# Nanobody design against a bacterial cell wall hydrolase SleB domain-containing protein

Target sequence: MTLLEGLLWLTLNVYHEARSEPTVGQVAVALVTLNRANERHVPIKDIVKEPYQFSWTFQKNSYIPDDPKAFLQCMKSVYIALQTNDFTQGATHYHVDGITPYWASKYTYLNQFGSHKFYK

Starting nanobody, numbered sequentially rather than by an antibody scheme: QVQLVESGGGVVQAGGSLRLSCAASGSIVSMFSRAWYRQAPGNVRRLVAAISPSGSSTNYEDSVRGRFTISRDNAENTVSLQMNSLKPEDTAIYYCNVINRVPLLTGEPNSWGQGTQVTVSS

Predicted structure:
């Protein structure tokens, strides 16, 4: 997998998961994805396409973004995530506020950024 | 590829001071934020302090704020950590690195030096 392909997969994940979030929330989602890749020593593509982790990857016929301005903002957030300190403190899971998934009690709550709560 | 060498660790009494140094190869290192991390026995490696490429912005773990000072010398490609008022809980292997997660995009692990041991006795 090329560097550009990895960058595009990470940006696509942030776009579909967090395109309406503030920058800090988008950076946090990107950091979660990067933290998972770091733990498993696998390319970003494998993390993003892991079955049942990100529903957009198997619910769509096309991954092409339909909002280029939002996509560019997500790319900026990804750039920040590649070189900022990990303010999520190693988060590997998140969910939207207002929903409590079954796994949330099994992990340590860390913080909320934007509309998402982050755990490890 | 960046090569990083940590030095300056040792054994010190509580309340004492140490200064860690990190030499790096290559002029491109000046373009990245630099950071110190530490790993205590049985724990994960955690950020201790970070400094922006220009040196104008710093960030510290709460437990070291006011006691540790990160600085960099871009002409010498070095980053330093001045550690004052040391406590037994500061005992760890200290690692330096650049903040660069680009290798993770292709599944490559971060590259680390051997680190330098800091031991604070009470």
């Amino acid at each position: 997998m090329t560097l550009l392909e990895g960058l595009l997969w990470l940006t696509l994940n942030v776009y579909h998961e967090a395109r309406s979030e503030p920058t800090v929330g988008q950076v946090a989602v990107a950091l979660v994805t990067l933290n998972r890749a770091n733990e498993r020593h696998v390319p970003i593509k494998d993390i993003v396409k892991e079955p049942y982790q990100f529903s957009w990857t198997f619910q769509k016929n096309s991954y092409i973004p339909d909002d280029p301005k939002a996509f560019l903002q997500c790319m900026k957030s990804v750039y920040i995530a590649l070189q900022t300190n990990d303010f999520t403190q190693g988060a590997t899971h998140y969910h939207v506020d207002g929903i409590t998934p079954y796994w949330a009690s099994k992990y340590t709550y860390l913080n909320q950024f934007g509309s998402h709560k982050f755990y490890k | 590829q960046v090569q990083l060498v940590e030095s300056g660790g040792g054994v010190v009494q509580a309340g004492g001071s140490l200064r860690l140094s990190c030499a790096a190869s290559g002029s491109i290192v000046s373009m990245f934020s630099r950071a110190w991390y530490r790993q205590a026995p049985g724990n994960v490696r955690r950020l201790v302090a970070a400094i922006s490429p220009s040196g104008s912005s710093t960030n510290y773990e709460d437990s070291v704020r006011g006691r540790f000072t990160i600085s960099r010398d871009n002409a010498e490609n070095t980053v330093s950590l001045q550690m004052n008022s040391l406590k037994p809980e500061d005992t760890a292997i200290y690692y330096c690195n650049v903040i660069n997660r680009v290798p993770l995009l292709t599944g490559e692990p971060n590259s680390w030096g051997q680190g330098t041991q800091v031991t604070v006795s009470s």

All structures and binding outcomes here are computed predictions, not measurements.

## CDR3 and the target's hydrophobic helices

N100Q/T106D renders the binder far less potent at binding the target, according to the prediction. In the starting design, CDR3 residue Asn100 only grazes the target's Leu82, while Thr106 lies lightly against the target's Met1, Thr2, Leu3 and Pro43. The mutant cannot be placed on the target with confidence. A charged aspartate may be costly beside such a largely nonpolar patch, but the longer glutamine could also be responsible.

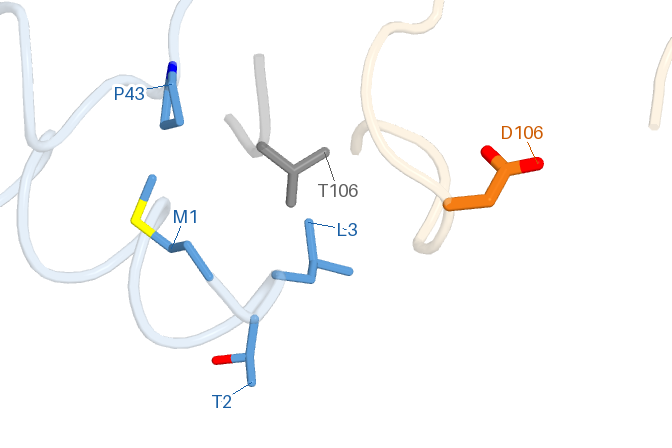
T106D, laid onto the earlier design's pose near the target's Met1, Thr2, Leu3 and Pro43, with the old side chain gray, the new one orange and target residues blue. Throughout, dashed lines are the polar contacts of just the one model drawn; the description keeps to bonds found in a majority of the models.

If the L105R/G107Y swaps were made, binding would probably be severely compromised. The binder's Leu105 nestles among the target's helical residues Leu3, Gly6, Leu7 and Leu82, and Gly107 skims the target loop of His41, Val42 and Pro43. No reliable binding position emerges for the mutant. Arginine would bring a charge into a greasy site, and tyrosine adds bulk where glycine allows a tight turn, so either could explain the loss.

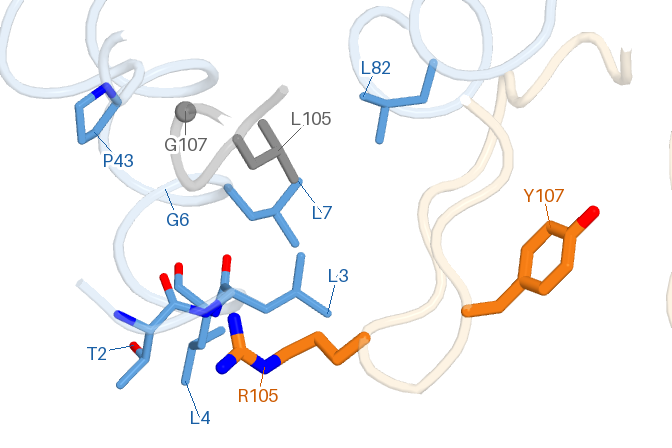
L105R/G107Y, laid onto the earlier design's pose, with the target's Leu3, Gly6, Leu7, Pro43 and Leu82.

With I99L, the binder is predicted to hold the target more firmly. Ile99, in CDR3, rests against the target's Gln83 and Thr84, whereas Leu99 only brushes Leu82, Gln83, Thr84 and Asn85. These lighter contacts do not explain the gain, though moving the side chain's branch away from the backbone may let the loop settle more comfortably. This mutant becomes the parent sequence.

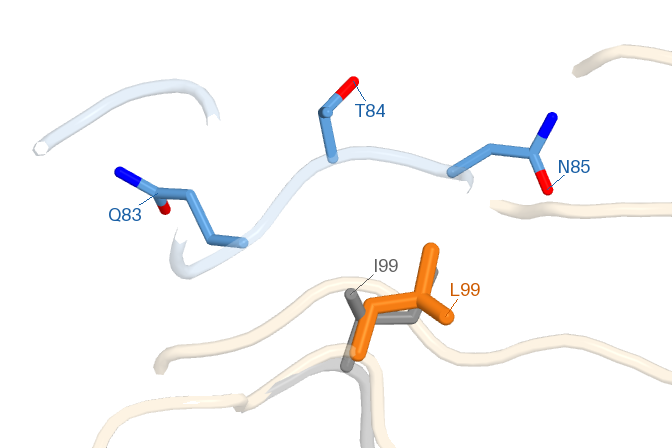
I99L beside the target's Gln83, Thr84 and Asn85.

The L105M variant is predicted to bind the target far worse. In the parent sequence, Leu105 sits against the target's Leu3, Gly6, Leu7, Leu10 and Leu82, but with methionine the complex has no dependable arrangement. Both side chains are hydrophobic, so polarity is an unlikely cause. The more flexible methionine may anchor the loop poorly in this particular background.

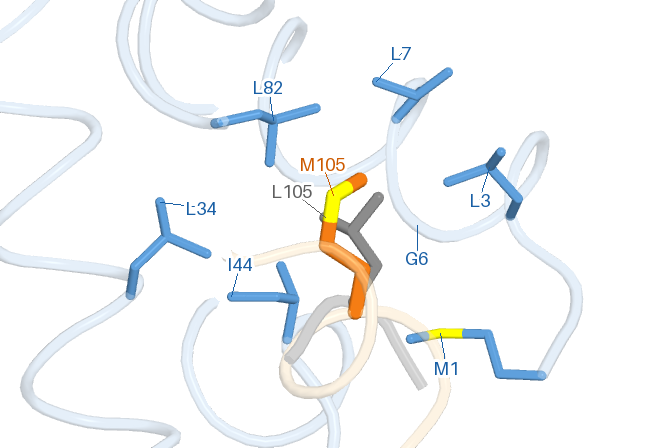
L105M among the target's Leu3, Gly6, Leu7, Leu34, Ile44 and Leu82.

The predicted effect of P103F/L105M on binding, judged against the parent sequence, is an improvement. The binder's Pro103 has no lasting contact with the target, whereas Phe103 lies against the target's His41 and Val42. Met105 occupies the same leucine-lined site as Leu105.

The binder also shifts on the target. In CDR1, the backbones of Met31 and Ser33 gain hydrogen bonds to the target's Asn38, and Ser33 also bonds to that residue's backbone. In CDR3, Arg101 gives up its contact with the target's Leu31 and its backbone-to-backbone hydrogen bond with Leu82, and Val102 leaves the target's Leu3. Since L105M alone fares badly, P103F makes the difference, probably by giving the loop another hydrophobic anchor. Both swaps enter the parent sequence.

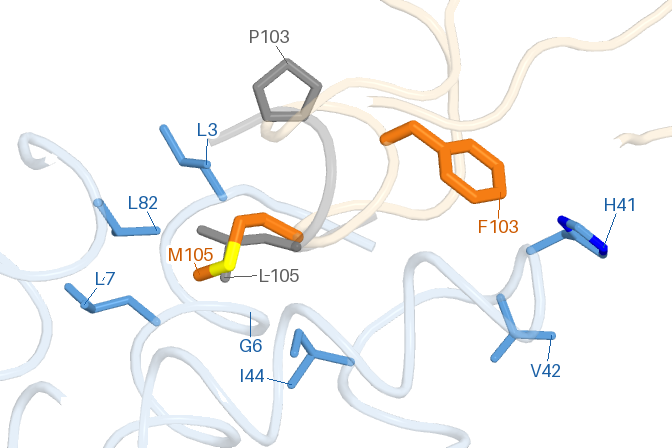
P103F/L105M with the target's His41, Val42, Leu3, Gly6, Leu7 and Leu82.

## CDR2 and CDR3 across the binding site

T58N/T106R is expected to render the binder much less potent at binding the target. CDR2 position 58 grazes the target's His41 as either threonine or asparagine, and position 106 lies against the target's Leu3 as either threonine or arginine. The binder's Ser57 trades a hydrogen bond to the backbone of the target's Glu39 for one from its own backbone to His41. Such small changes do not account for so large a drop, and neither swap can be singled out.

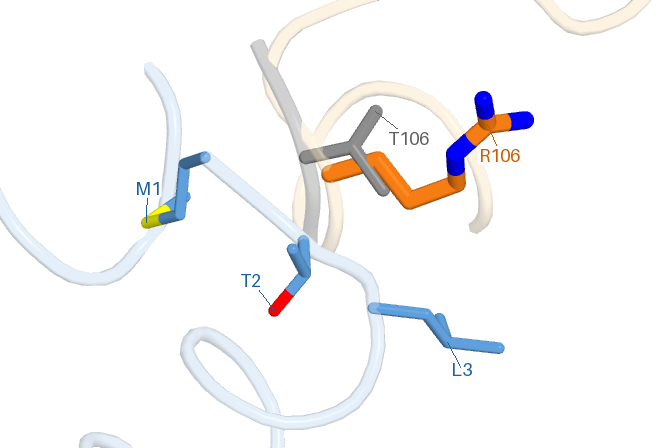
T106R next to the target's Met1, Thr2 and Leu3.

If S52R/M105Y were introduced, binding would probably be badly compromised. Ser52, in CDR2, sits against the target's Glu39, and Met105 fills the leucine-lined site. The mutant has no trustworthy position on the target. Arginine could in principle pair with Glu39, but it needs much more room than serine, and a rigid tyrosine with a polar tip may fit poorly among the leucines. Either could be at fault.

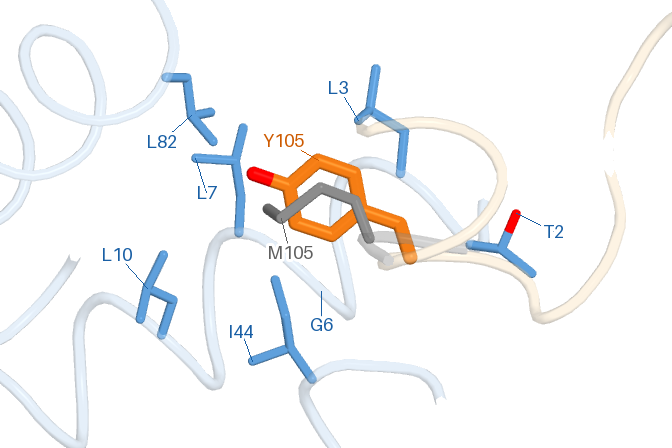
M105Y among the target's Leu3, Gly6, Leu7, Leu10, Ile44 and Leu82.

With T58I/L99I, the modelled binder holds the target far less firmly. Thr58 lightly touches the target's His41, and since the binder shifted, Leu99 rests against that histidine too. The mutant's placement is uncertain, leaving no new contacts to compare. The result agrees with the earlier preference for leucine over isoleucine at 99, although T58I may contribute.

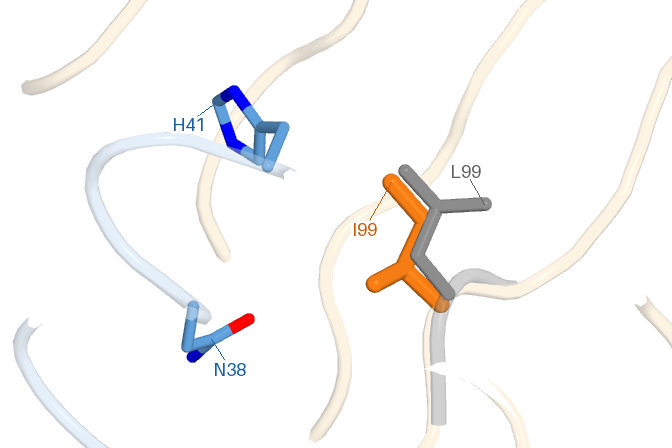
L99I near the target's Asn38 and His41.

## CDR1 beside the target's Asn38

The I28T/M31L variant is computed to bind the target better. The binder's position 28 makes no persistent target contact as isoleucine or threonine, and its position 31 keeps a backbone hydrogen bond to the target's Asn38 as methionine or leucine. The contacts therefore leave the gain unexplained. An effect on the shape of CDR1 is possible, but neither swap is tested alone. Both are carried into the parent sequence.

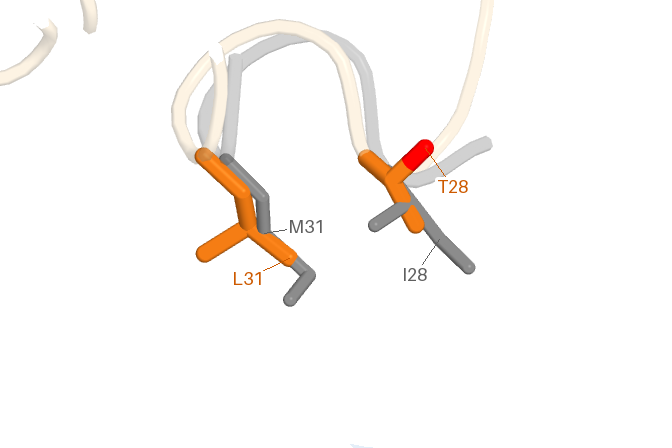
I28T/M31L, with no target residue close enough to be drawn.

## The CDR3 tip and the target's His41 loop

The predicted effect of F103S/M105L, relative to the parent sequence, is a large reduction in binding. Phe103 covers the target's His41, Val42 and Pro43, while Ser103 makes no stable contact. Leu105 keeps the contacts of Met105 and also reaches the target's Ile44. The binder's Arg101 now leans on the target's Leu82 but loses its hydrogen bond to that residue's backbone. With the leucine-lined site still filled, the missing aromatic ring is the likelier cause, though this pair cannot establish that.

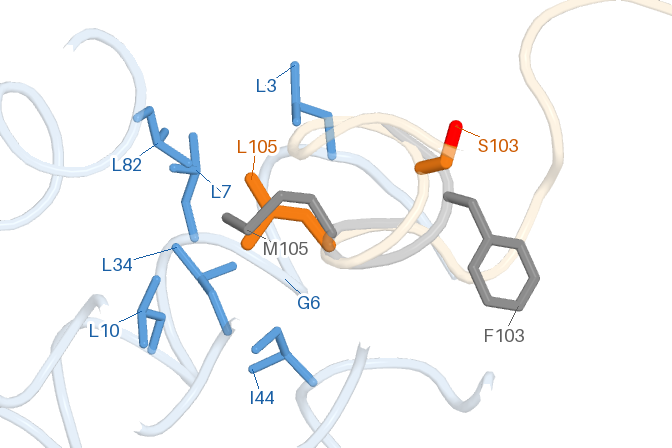
F103S/M105L with the target's Leu3, Gly6, Leu7, Leu10, Ile44 and Leu82.

L104W renders the binder far less potent at binding the target in the model. Leu104 fits against the target's Leu34, Ala37 and Asn38, and forms a backbone-to-backbone hydrogen bond with its Ile44. Trp104 keeps that bond and the Ala37 and Asn38 contacts, reaches His41 and gains a hydrogen bond to Asn38. However, it loses Leu34, and the binder's Leu99 parts from His41. The indole seems too large to sit where leucine does, and the added hydrogen bond evidently does not compensate.

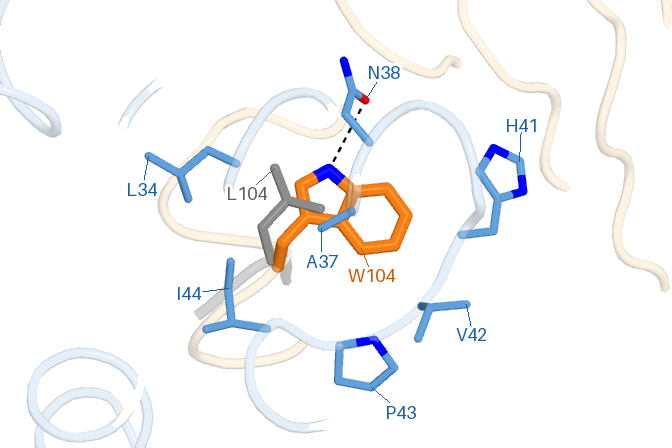
L104W among the target's Leu34, Ala37, Asn38, His41 and Ile44.

If F103T were made, binding would probably be heavily compromised. Like serine, threonine fails to engage the target's His41, Val42 and Pro43. Other contacts go too: the binder's Leu31 loses its backbone hydrogen bond to Asn38, Leu99 leaves His41, and Arg101 loses its bond to the Leu82 backbone. New packing of Arg101 against the target's Leu82 and of Met105 against its Ile44 does not offset this. As a lone swap, F103T isolates the value of Phe103 and suggests that its ring steadies the wider interface.

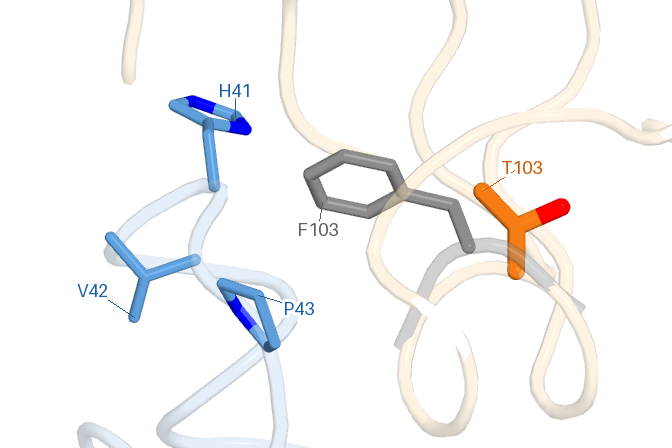
F103T beside the target's His41, Val42 and Pro43.

## The loops facing target residues Asn38 to His41

With N59Q, the binder is expected to hold the target less firmly. Asn59, in CDR2, just reaches the target's His41, and the longer Gln59 brushes both Arg40 and His41. The extra reach yields no hydrogen bond or close packing, and these faint contacts offer no clear reason for the decline.

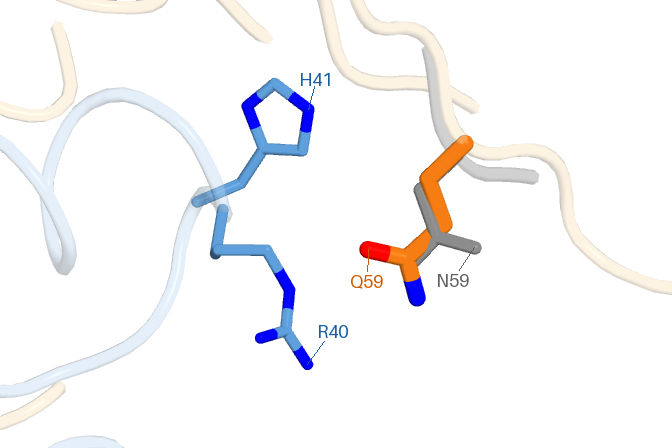
N59Q near the target's Arg40 and His41.

The S57R/T106R variant is predicted to bind the target worse. Ser57 hydrogen-bonds through its backbone to the target's His41. Arg57 lacks that bond and instead lies against Arg40 and His41, bringing its positive charge close to that of Arg40. Position 106 still contacts the target's Leu3. Repulsion and the lost bond are plausible causes, but T106R appears in both this mutant and the unfavorable T58N/T106R, so it may share the blame.

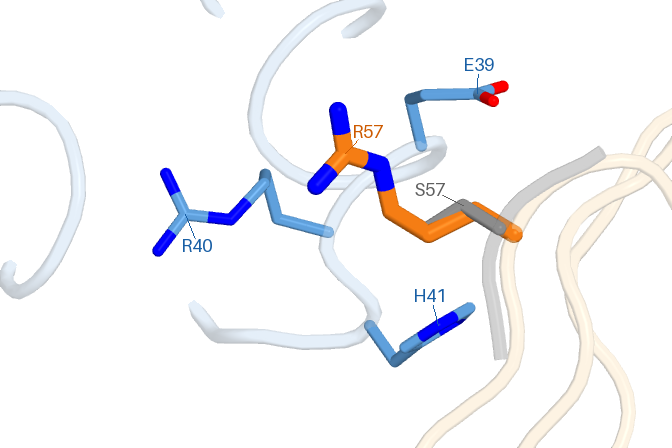
S57R with the target's Glu39, Arg40 and His41.

The computed effect of F32P/P53L on binding, compared with the parent sequence, is a steep reduction. Phe32 in CDR1 skims the target's Asn38, and Pro53 in CDR2 presses against it. The mutant finds no convincing position on the target. Proline at 32 could distort the backbone between the binder's Leu31 and Ser33, which both hydrogen-bond to Asn38, while leucine at 53 could loosen or crowd the CDR2 turn. Their effects cannot be separated.

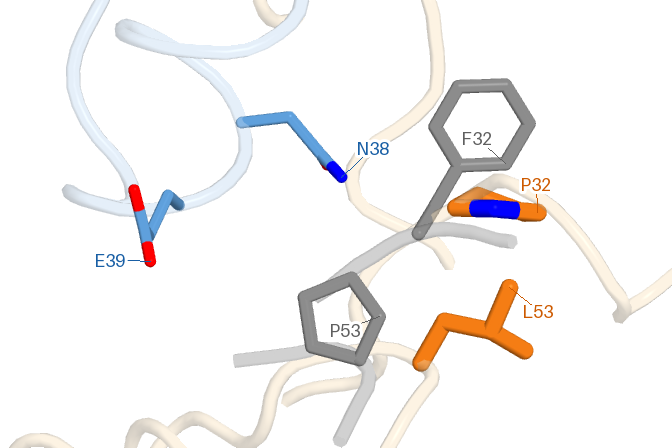
F32P/P53L near the target's Asn38 and Glu39.

## The whole interface

The best design overall carries I28T/M31L/I99L/P103F/L105M. It is predicted to bind far better than the starting nanobody, and its interface is modelled with confidence.

Final sequence: QVQLVESGGGVVQAGGSLRLSCAASGSTVSLFSRAWYRQAPGNVRRLVAAISPSGSSTNYEDSVRGRFTISRDNAENTVSLQMNSLKPEDTAIYYCNVLNRVFLMTGEPNSWGQGTQVTVSS

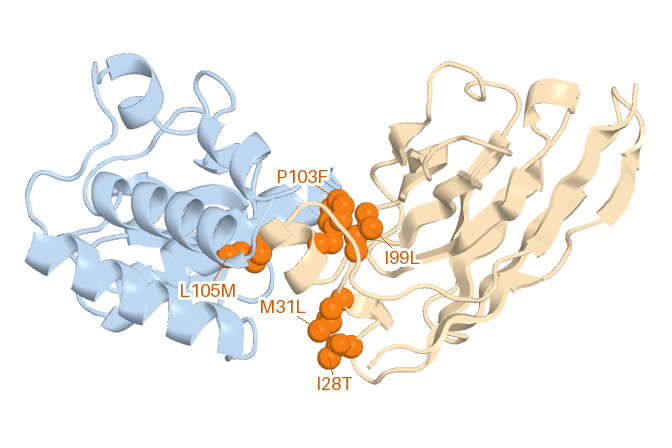
The final complex, with the target pale blue, the binder pale orange and the side chains that differ from the start as orange spheres.

## What this target wants from a binder

The predictions favor a hydrophobic CDR3 tip. The clearest case is Phe103 over the target's His41, Val42 and Pro43, where proline, serine and threonine make no steady contact. Position 104 prefers leucine to tryptophan against the target's Leu34, Ala37 and Asn38, with its backbone bonded to Ile44. Position 105 appears to need an aliphatic side chain for the target's Leu3, Gly6, Leu7, Leu10 and Leu82. Methionine is favorable there only in designs with Phe103, and leucine is untested alongside that phenylalanine. Leucine is preferred to isoleucine at 99, which finishes against the target's His41.

Hydrogen bonds surround this core. The binder's Arg101 engages the backbones of the target's Ala81, Leu82 and Thr84. The binder's Leu31 and Ser33 bond to Asn38, while Ser33 and the Ser57 backbone bond to His41. Compact CDR2 residues complete the fit, with Ala50 against His41, Ser52 against Glu39 and Pro53 against Asn38.

The predictions argue against a small polar residue at 103, tryptophan at 104 and glutamine at 59. On weaker evidence from paired swaps, they also discourage arginine or tyrosine at 105, a charge at 106, bulk at 52 or 107, a positive charge facing the target's Arg40, and moving prolines into or out of the loops that meet Asn38.